# Reading an antibody interface with a MoaD/ThiS family protein

The target, a MoaD/ThiS family protein from Anaerolineaceae: MNKKPVINVRFFSHLKDKAGVDAISMEIAPNSTIADLKQQIIAAYPALDTHLTNILILINSQIAIDEDVIPDDCTVSFMTPIGGG

The starting antibody Fv: VH: DVQLQESGPSLVKPSQTLSLTCSVTGDSLNLLLWSWIRKFPGNRLEYMGYVVAFDYTEYNPSLKSRISITRDTSKNQYYLDLNSVTTEDTATYYCANTAEGYWGQGTLVTVSA VL: DIVLTQSPATLSVTPGNSVSLSCRASQSVYRALHWYQQKSHESPRLLIKYASTLQSGIPSRFSGSGSGTDFTLSINSVETEDFGMYFCQQDFRWPDTFGGGTKLEIK

Modelled complex:
Amino acid sequence: MNKKPVINVRFFSHLKDKAGVDAISMEIAPNSTIADLKQQIIAAYPALDTHLTNILILINSQIAIDEDVIPDDCTVSFMTPIGGG
Amino acid sequence: DVQLQESGPSLVKPSQTLSLTCSVTGDSLNLLLWSWIRKFPGNRLEYMGYVVAFDYTEYNPSLKSRISITRDTSKNQYYLDLNSVTTEDTATYYCANTAEGYWGQGTLVTVSA
Amino acid sequence: DIVLTQSPATLSVTPGNSVSLSCRASQSVYRALHWYQQKSHESPRLLIKYASTLQSGIPSRFSGSGSGTDFTLSINSVETEDFGMYFCQQDFRWPDTFGGGTKLEIK
Repeated sequence: MNKKPVINVRFFSHLKDKAGVDAISMEIAPNSTIADLKQQIIAAYPALDTHLTNILILINSQIAIDEDVIPDDCTVSFMTPIGGG
Repeated sequence: DVQLQESGPSLVKPSQTLSLTCSVTGDSLNLLLWSWIRKFPGNRLEYMGYVVAFDYTEYNPSLKSRISITRDTSKNQYYLDLNSVTTEDTATYYCANTAEGYWGQGTLVTVSA
Repeated sequence: DIVLTQSPATLSVTPGNSVSLSCRASQSVYRALHWYQQKSHESPRLLIKYASTLQSGIPSRFSGSGSGTDFTLSINSVETEDFGMYFCQQDFRWPDTFGGGTKLEIK
């Protein structure tokens, strides 16, 4: 199959302001990881460069890390950094 | 499996604060987004808001500053406070994780003088 | 807010027949459209995620289709346990919203 996965990406907190949007639909390469997605997002939204490290990431409602492979038809959420009040 | 259970008063007077508790049991350790949703008489559903990653919340603009959602991690509970209620707030209230399809059984709250 | 319009409001059907329920969005939600069933005195039950992905434990007679603004839930050979309310929900853009529902009832 040549069909690329399509996912919903949501930005939370100050990341919405830096991206200028709160949600986008993105095609990604098959077997892309969260790390790969971050690169694709920064290419499209350069203001997010340096803001996607040390941050909570969810695939749907579950914790995700850079090495996780992203399934087709999901929501990846980029949230505020962990810590402090 | 994850189970959610709402608790709180079934009757609240106008102008008071409606306060509900959601107790979460089961294997929920990786689930970080928890929501309150209500169903009005006539079957209209409204997504009220959610809490994520301890500090971050998003609230439906229709509720403005009347809503607060918080969590007590030591009890694995999360809470809804809705201030200054009116009879228009009469509804069945659910706690939920909609991304994974987990819902409580719902609790009817009536706002009446 | 994105408005989801469900039609028909009520659908009467004899068990064994097939039905289709419609959900139309006021703007594109791409594939971020989900379907729920809710029976009396029960919590909503997630049937379909992302327009067409059947959830675990849901009978294969349920299916979903569509993208963008126009979505359909289909039930082949309706069974008596299928009667109840059906809601669509979008989570593409906050606030997440629900359709007004379709009541599926016995004819």

The site spans the target's strands and loops. It offers hydrophobic side chains (Phe12, Leu56, Leu58, Ile63, Met79), a polar loop at Asn60 and Ser61, and charges at Arg10 and Asp73.

All structures and outcomes here are computed, and none has been tested experimentally. Binder residues are labelled heavy or light and numbered sequentially along each chain; unlabelled residues are the target's. Each variant is compared with the reference, the best design so far.

## 1. Light F92R

Light Phe92, in CDR-L3, rests against Asn8, Ala23 and Ile24. With arginine here, predicted binding falls far below the reference. No reliable pose emerges, so we can only infer that a flexible, charged chain replaces the flat ring poorly.

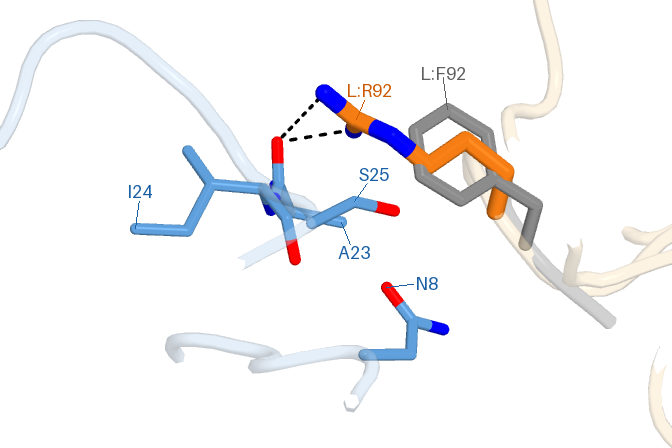
Light F92R near Asn8, Ala23 and Ile24, with the old side chain gray, the new one orange and target residues blue. These views use one predicted model apiece and draw its polar contacts as dashes; the discussion ignores those that don't recur across predictions.

## 2. Light Y50N

Light Tyr50, in CDR-L2, lies against Asp73 and Cys74 and hydrogen-bonds to Thr75. Predicted binding is greatly diminished by the change, and the model finds no convincing pose. The starting design may depend on the ring's contacts.

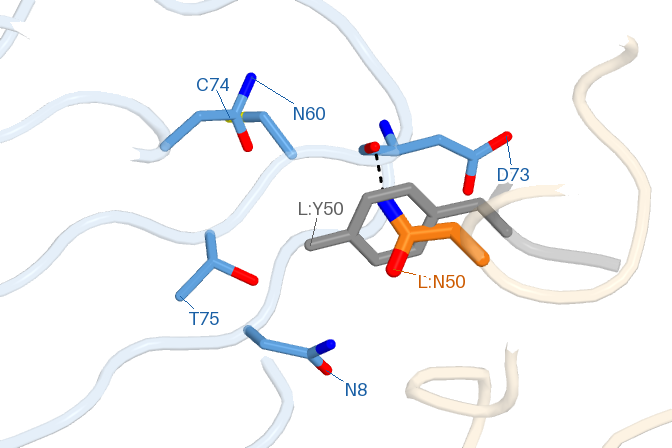
Light Y50N near Asp73, Cys74 and Thr75.

## 3. Heavy A53R and N97F, light D91E and F92D

Heavy Ala53 grazes Leu56, heavy Asn97 hydrogen-bonds to Ser61, light Asp91 brushes Arg10, and light Phe92 covers Asn8, Ala23 and Ile24. Modelling suggests a large loss of affinity, with no dependable pose. Putting a charge at light 92 is again a suspect, but the changes cannot be separated.

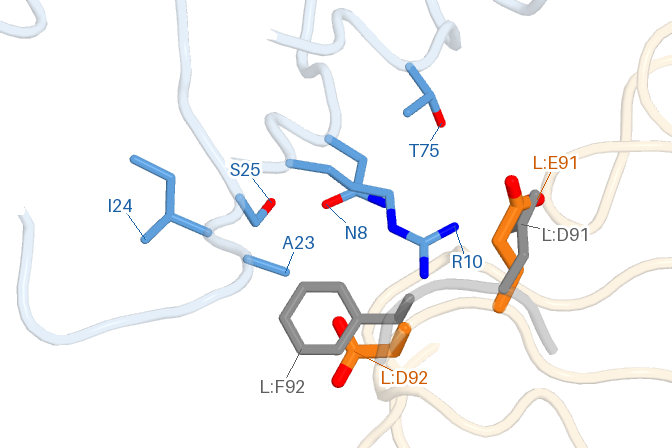
Light F92D and D91E, laid onto the reference pose, near Asn8, Arg10, Ala23 and Ile24.

## 4. Light W94Y

Light Trp94 makes only glancing contact with Arg10. Predicted engagement stays about the same, and the starting design remains the reference. Tyrosine is equally peripheral, which probably explains why either ring serves.

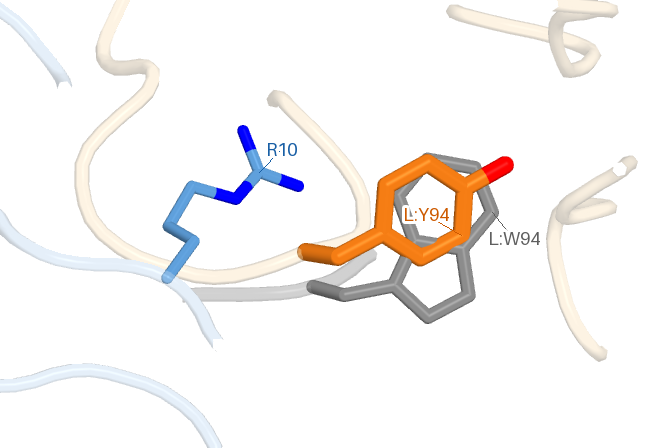
Light W94Y near Arg10.

## 5. Heavy Y50M

Heavy Tyr50, in CDR-H2, presses against Phe12. The variant's computed binding is judged better, and it becomes the reference.

Methionine keeps the Phe12 contact. Heavy Glu58 now meets Phe12 too, heavy Leu33 reaches Ser61, and light Tyr50 hydrogen-bonds to Asn60, although heavy Asn30 loses its backbone bond to Ile63. A side chain without a polar hydroxyl may settle more easily against Phe12.

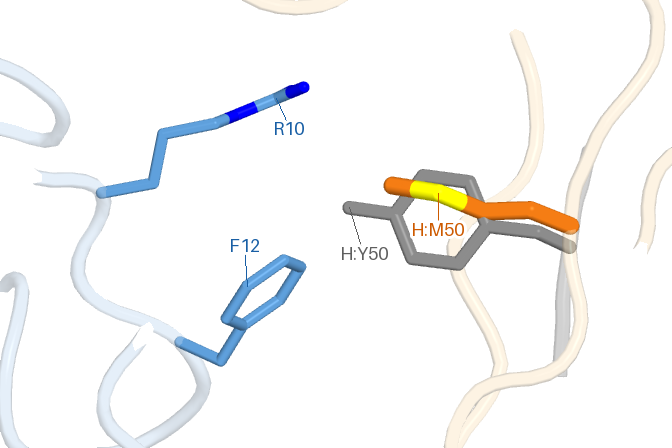
Heavy Y50M near Arg10 and Phe12.

## 6. Light D96S

Light Asp96 forms a salt bridge with Arg10. As a result of the change, predicted affinity increases, and this variant becomes the reference.

Serine makes no lasting target contact, but light Asp91 takes over the salt bridge. Heavy Val52 meets Phe12, and heavy Asn30 regains its bond to Ile63. Arg10 thus keeps an acidic partner, and the gain may come from this rearrangement.

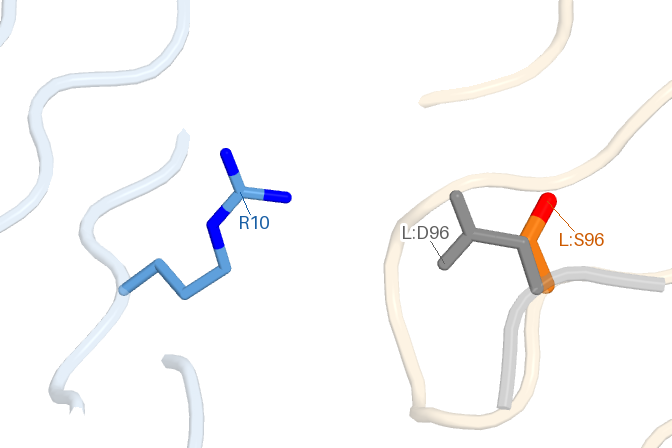
Light D96S near Arg10.

## 7. Heavy L31K, A53F and D55V, light Y50H

Heavy Leu31 contacts Gln62, heavy Ala53 grazes Leu56 and Met79, and heavy Asp55 skims Ile82 and Gly85. Light Tyr50 sits against Asp73 to Thr75. Predicted binding drops far below the reference.

Heavy Lys31 bonds through its backbone to Ile63, heavy Phe53 meets Ile63, and heavy Val55 meets Pro81. Light His50 contacts Asp73 and Cys74 but loses the Thr75 bonds, while heavy Leu32 leaves Leu58 and Ile63. The new contacts apparently fail to offset the disruption, and no single change can be blamed.

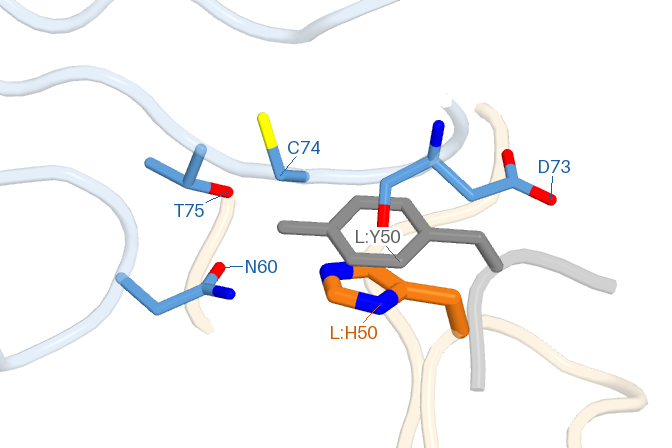
Light Y50H near Asp73, Cys74 and Thr75.

## 8. Heavy A53L

Heavy Ala53 sits just within reach of Leu56 and Met79. Predicted binding is diminished by the larger residue, even though leucine packs against Leu56. The contacts do not explain the loss; extra bulk may hinder how CDR-H2 seats.

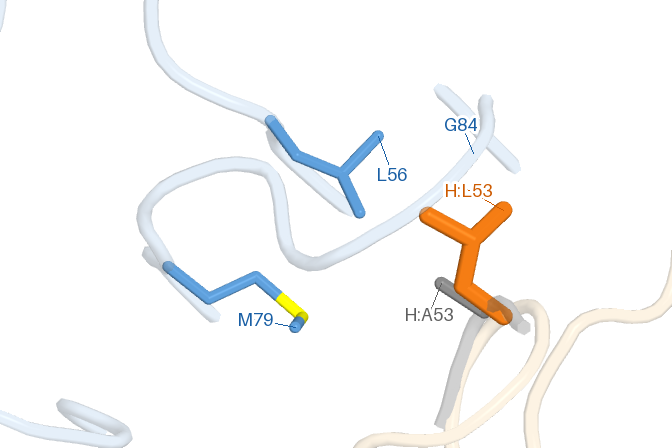
Heavy A53L near Leu56 and Met79.

## 9. Heavy D55E

Heavy Asp55 lies at the edge of the site, by Ile82 and Gly85. Modelling suggests that the binder retains its affinity, and the reference stands. Glutamate only brushes Ile82, Gly83 and Gly84, so its longer reach seems to find nothing useful.

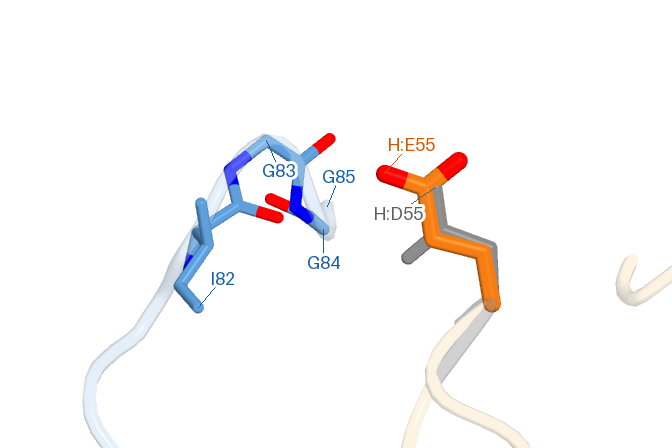
Heavy D55E near Ile82 and Gly83 to Gly85.

## 10. Heavy L29I, M50F and A99S, light S96D

Heavy Met50 contacts Phe12 and heavy Ala99 contacts Asn60, while heavy Leu29 and light Ser96 have no steady partner. Predicted engagement strengthens, and the new reference carries all four changes.

The pose shifts. Heavy Phe50 spans Phe12 and Met79, and the restored light Asp96 pairs with Arg10. Heavy Ile29 remains out of contact, and heavy Ser99 only grazes Asn60 and Ser61. CDR-H1 slides along, so heavy Leu31 now bonds to the Ile63 backbone, heavy Leu32 meets Gln62, and heavy Leu33 meets Leu58.

Wider nonpolar packing at heavy 50 is a plausible contributor, but no change is isolated. Since removing light Asp96 helped earlier, its value may depend on its surroundings.

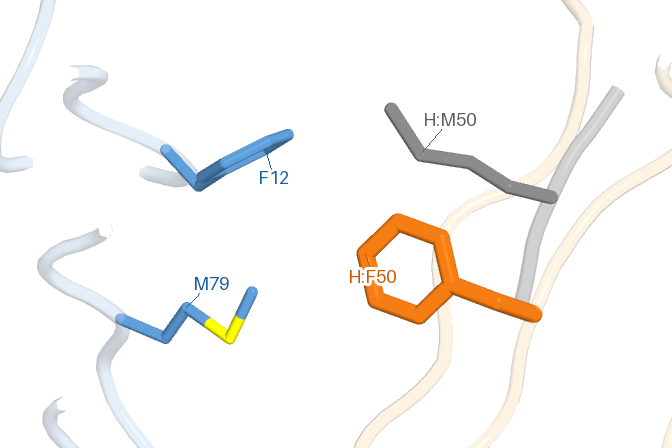
Heavy M50F near Phe12 and Met79.

## 11. Heavy F54L

Heavy Phe54 lies against Leu56 and Pro81. Computed binding is judged equivalent, so phenylalanine stays. Leucine keeps those contacts, and heavy Val52 gains Ile63. This patch appears to accept aliphatic and aromatic side chains alike.

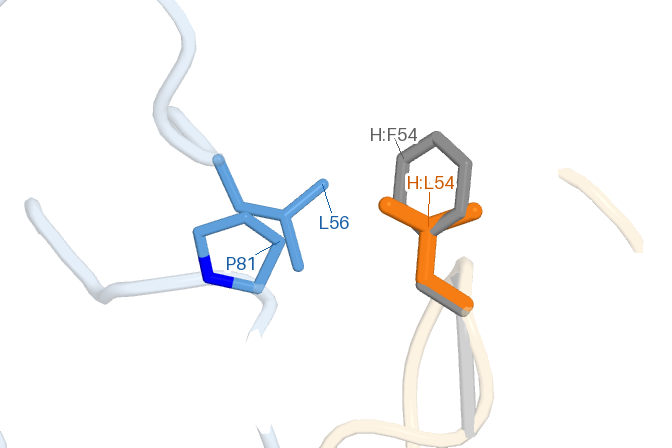
Heavy F54L near Leu56 and Pro81.

## 12. Light Y50F

Light Tyr50 now hydrogen-bonds to Asn60 and Thr75 while resting on Asp73 and Cys74. Predicted affinity holds, and the reference is unchanged. Phenylalanine keeps the packing without the hydrogen bonds. These may add little net energy, since polar groups give up water to form them.

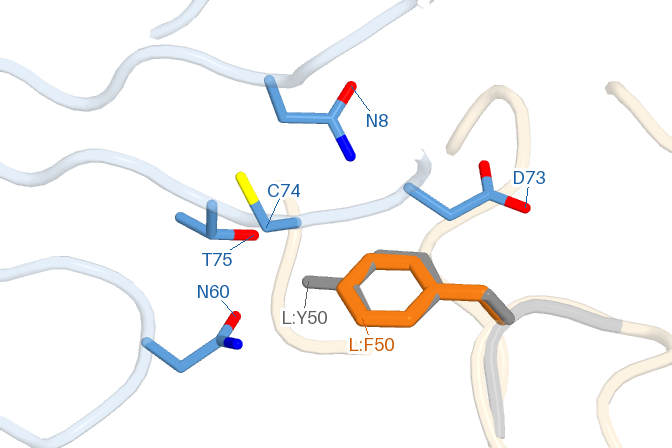
Light Y50F near Asn60, Asp73, Cys74 and Thr75.

## 13. Heavy N97Q

Heavy Asn97, in CDR-H3, hydrogen-bonds to Ser61. Predicted binding is level with the reference, which keeps asparagine. Glutamine makes the same bond, suggesting that either amide can reach.

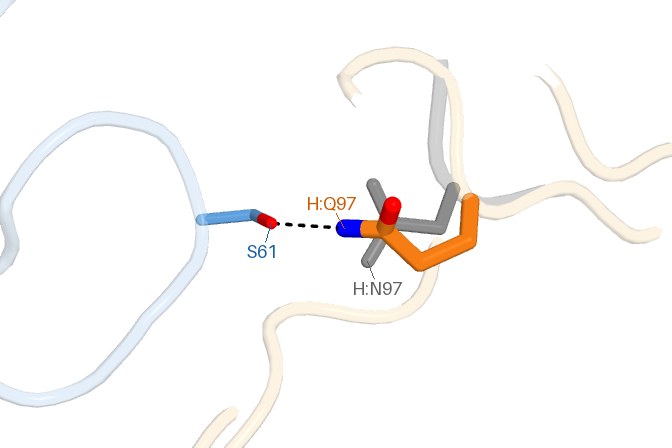
Heavy N97Q near Ser61.

## 14. Heavy F54L and S99N, light R31N and F92Y

Heavy Phe54 covers Leu56 and Pro81, and heavy Ser99 skims Asn60 and Ser61. Light Arg31 forms a salt bridge with Asp73, and light Phe92 covers Asn8, Ala23 and Ile24. Predicted binding is essentially unaffected, and none of the changes is kept.

Heavy Leu54 now only grazes Pro81, while heavy Asn99 packs against Asn60. Light Asn31 trades the salt bridge for hydrogen bonds to Asn8 and Asp73. Light Tyr92 keeps the ring's packing and bonds to the backbone of Ala23 and Ile24. Gains and losses may cancel.

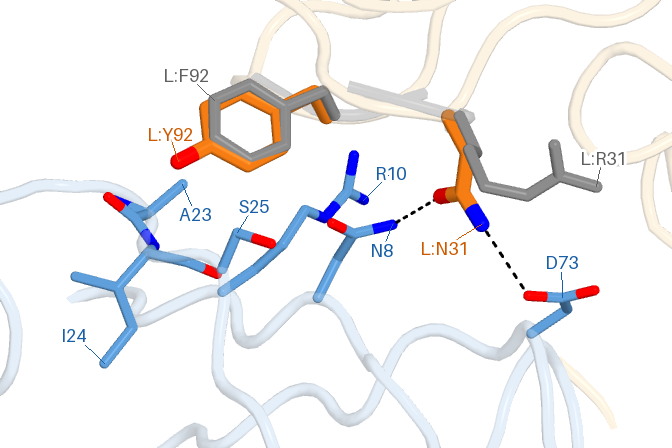
Light F92Y and R31N near Asn8, Ala23, Ile24 and Asp73.

## 15. Heavy V52Y

Heavy Val52 rests on Leu58. Modelling suggests that the binder loses affinity. Tyrosine reaches Leu56, Leu58, Ile63 and Met79 and bonds to the Ile57 backbone, but heavy Phe50 loses Met79 and heavy Ala53 loses Ile63. The large ring probably gains its contacts at its neighbours' expense.

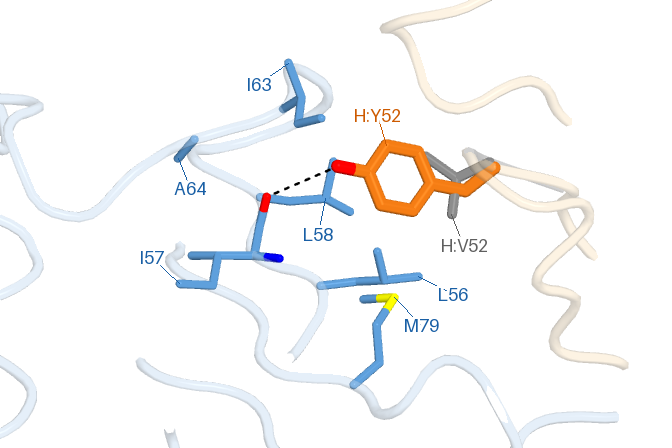
Heavy V52Y near Leu56, Ile57, Leu58, Ile63 and Met79.

## 16. Heavy E100Q

In the current pose, heavy Glu100 only brushes Ser61. Predicted engagement persists unchanged, and glutamate stays. Glutamine is just as marginal, so the charge seems to matter little.

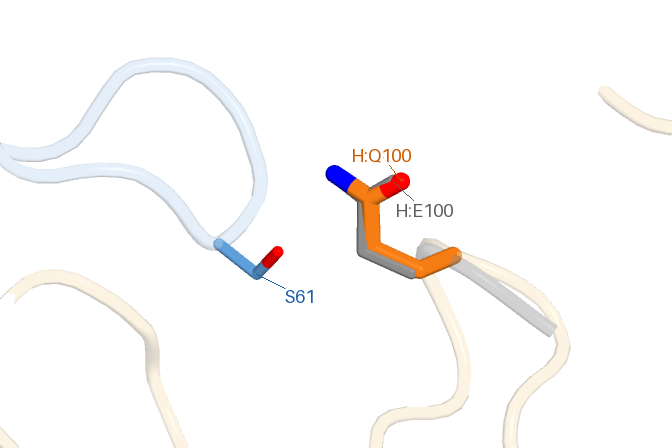
Heavy E100Q near Ser61.

## 17. Light Y50N

Light Tyr50 still contacts Asn60, Asp73, Cys74 and Thr75. Computed binding is judged equivalent, and the reference stands. Asparagine touches Asp73 and bonds to its backbone. The same change was very costly in variant 2, so the improved interface may now hold the pose without this ring.

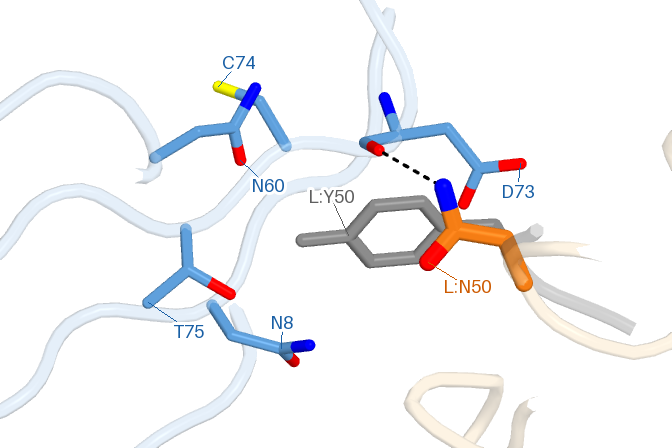
Light Y50N near Asn60, Asp73, Cys74 and Thr75.

## The resulting design

The best design overall is variant 10: VH: DVQLQESGPSLVKPSQTLSLTCSVTGDSINLLLWSWIRKFPGNRLEYMGFVVAFDYTEYNPSLKSRISITRDTSKNQYYLDLNSVTTEDTATYYCANTSEGYWGQGTLVTVSA VL: DIVLTQSPATLSVTPGNSVSLSCRASQSVYRALHWYQQKSHESPRLLIKYASTLQSGIPSRFSGSGSGTDFTLSINSVETEDFGMYFCQQDFRWPDTFGGGTKLEIK

It differs from the start by heavy L29I, Y50F and A99S. Its predicted binding is far better, and its interface is modelled with confidence.

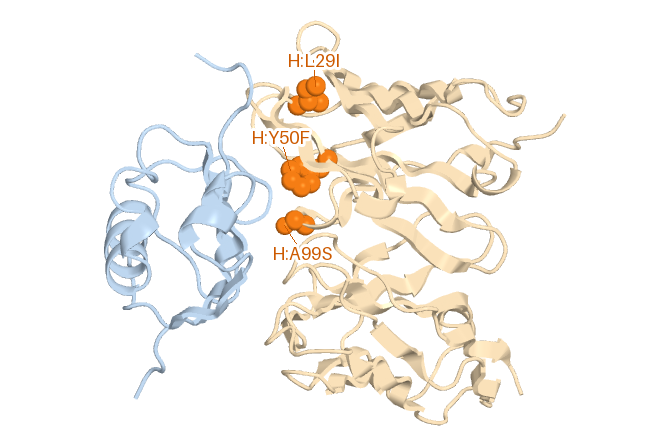
The final complex, with the target pale blue, the binder pale orange and side chains that differ from the start as orange spheres.

## What this target wants

The predictions favor nonpolar heavy-chain packing on the hydrophobic face. Heavy 50 does best in a design with phenylalanine against Phe12 and Met79, and methionine also improves on tyrosine. Heavy 52 and 53 favor compact valine and alanine beside Leu58 and Ile63. Heavy 54 accepts phenylalanine or leucine, with heavy Tyr56 covering the same region. Heavy Leu31 and Leu33 supply backbone bonds to Ile63 and Ser61, and an amide at heavy 97 suits Ser61.

On the light chain, the predictions favor an aromatic ring at 92 and an acidic partner for Arg10, from 96 or 91. Light Arg31 and Arg93 complement Asp73 and Asp22, though the Arg31 charge appears replaceable. Tyrosine at light 50 is the safer choice, as asparagine is tolerated only in the improved design.

They argue against a charge at light 92 and extra bulk at heavy 52 or 53, even when that bulk adds contacts. Conservative changes at heavy 55, heavy 100 and light 94 bring no predicted gain.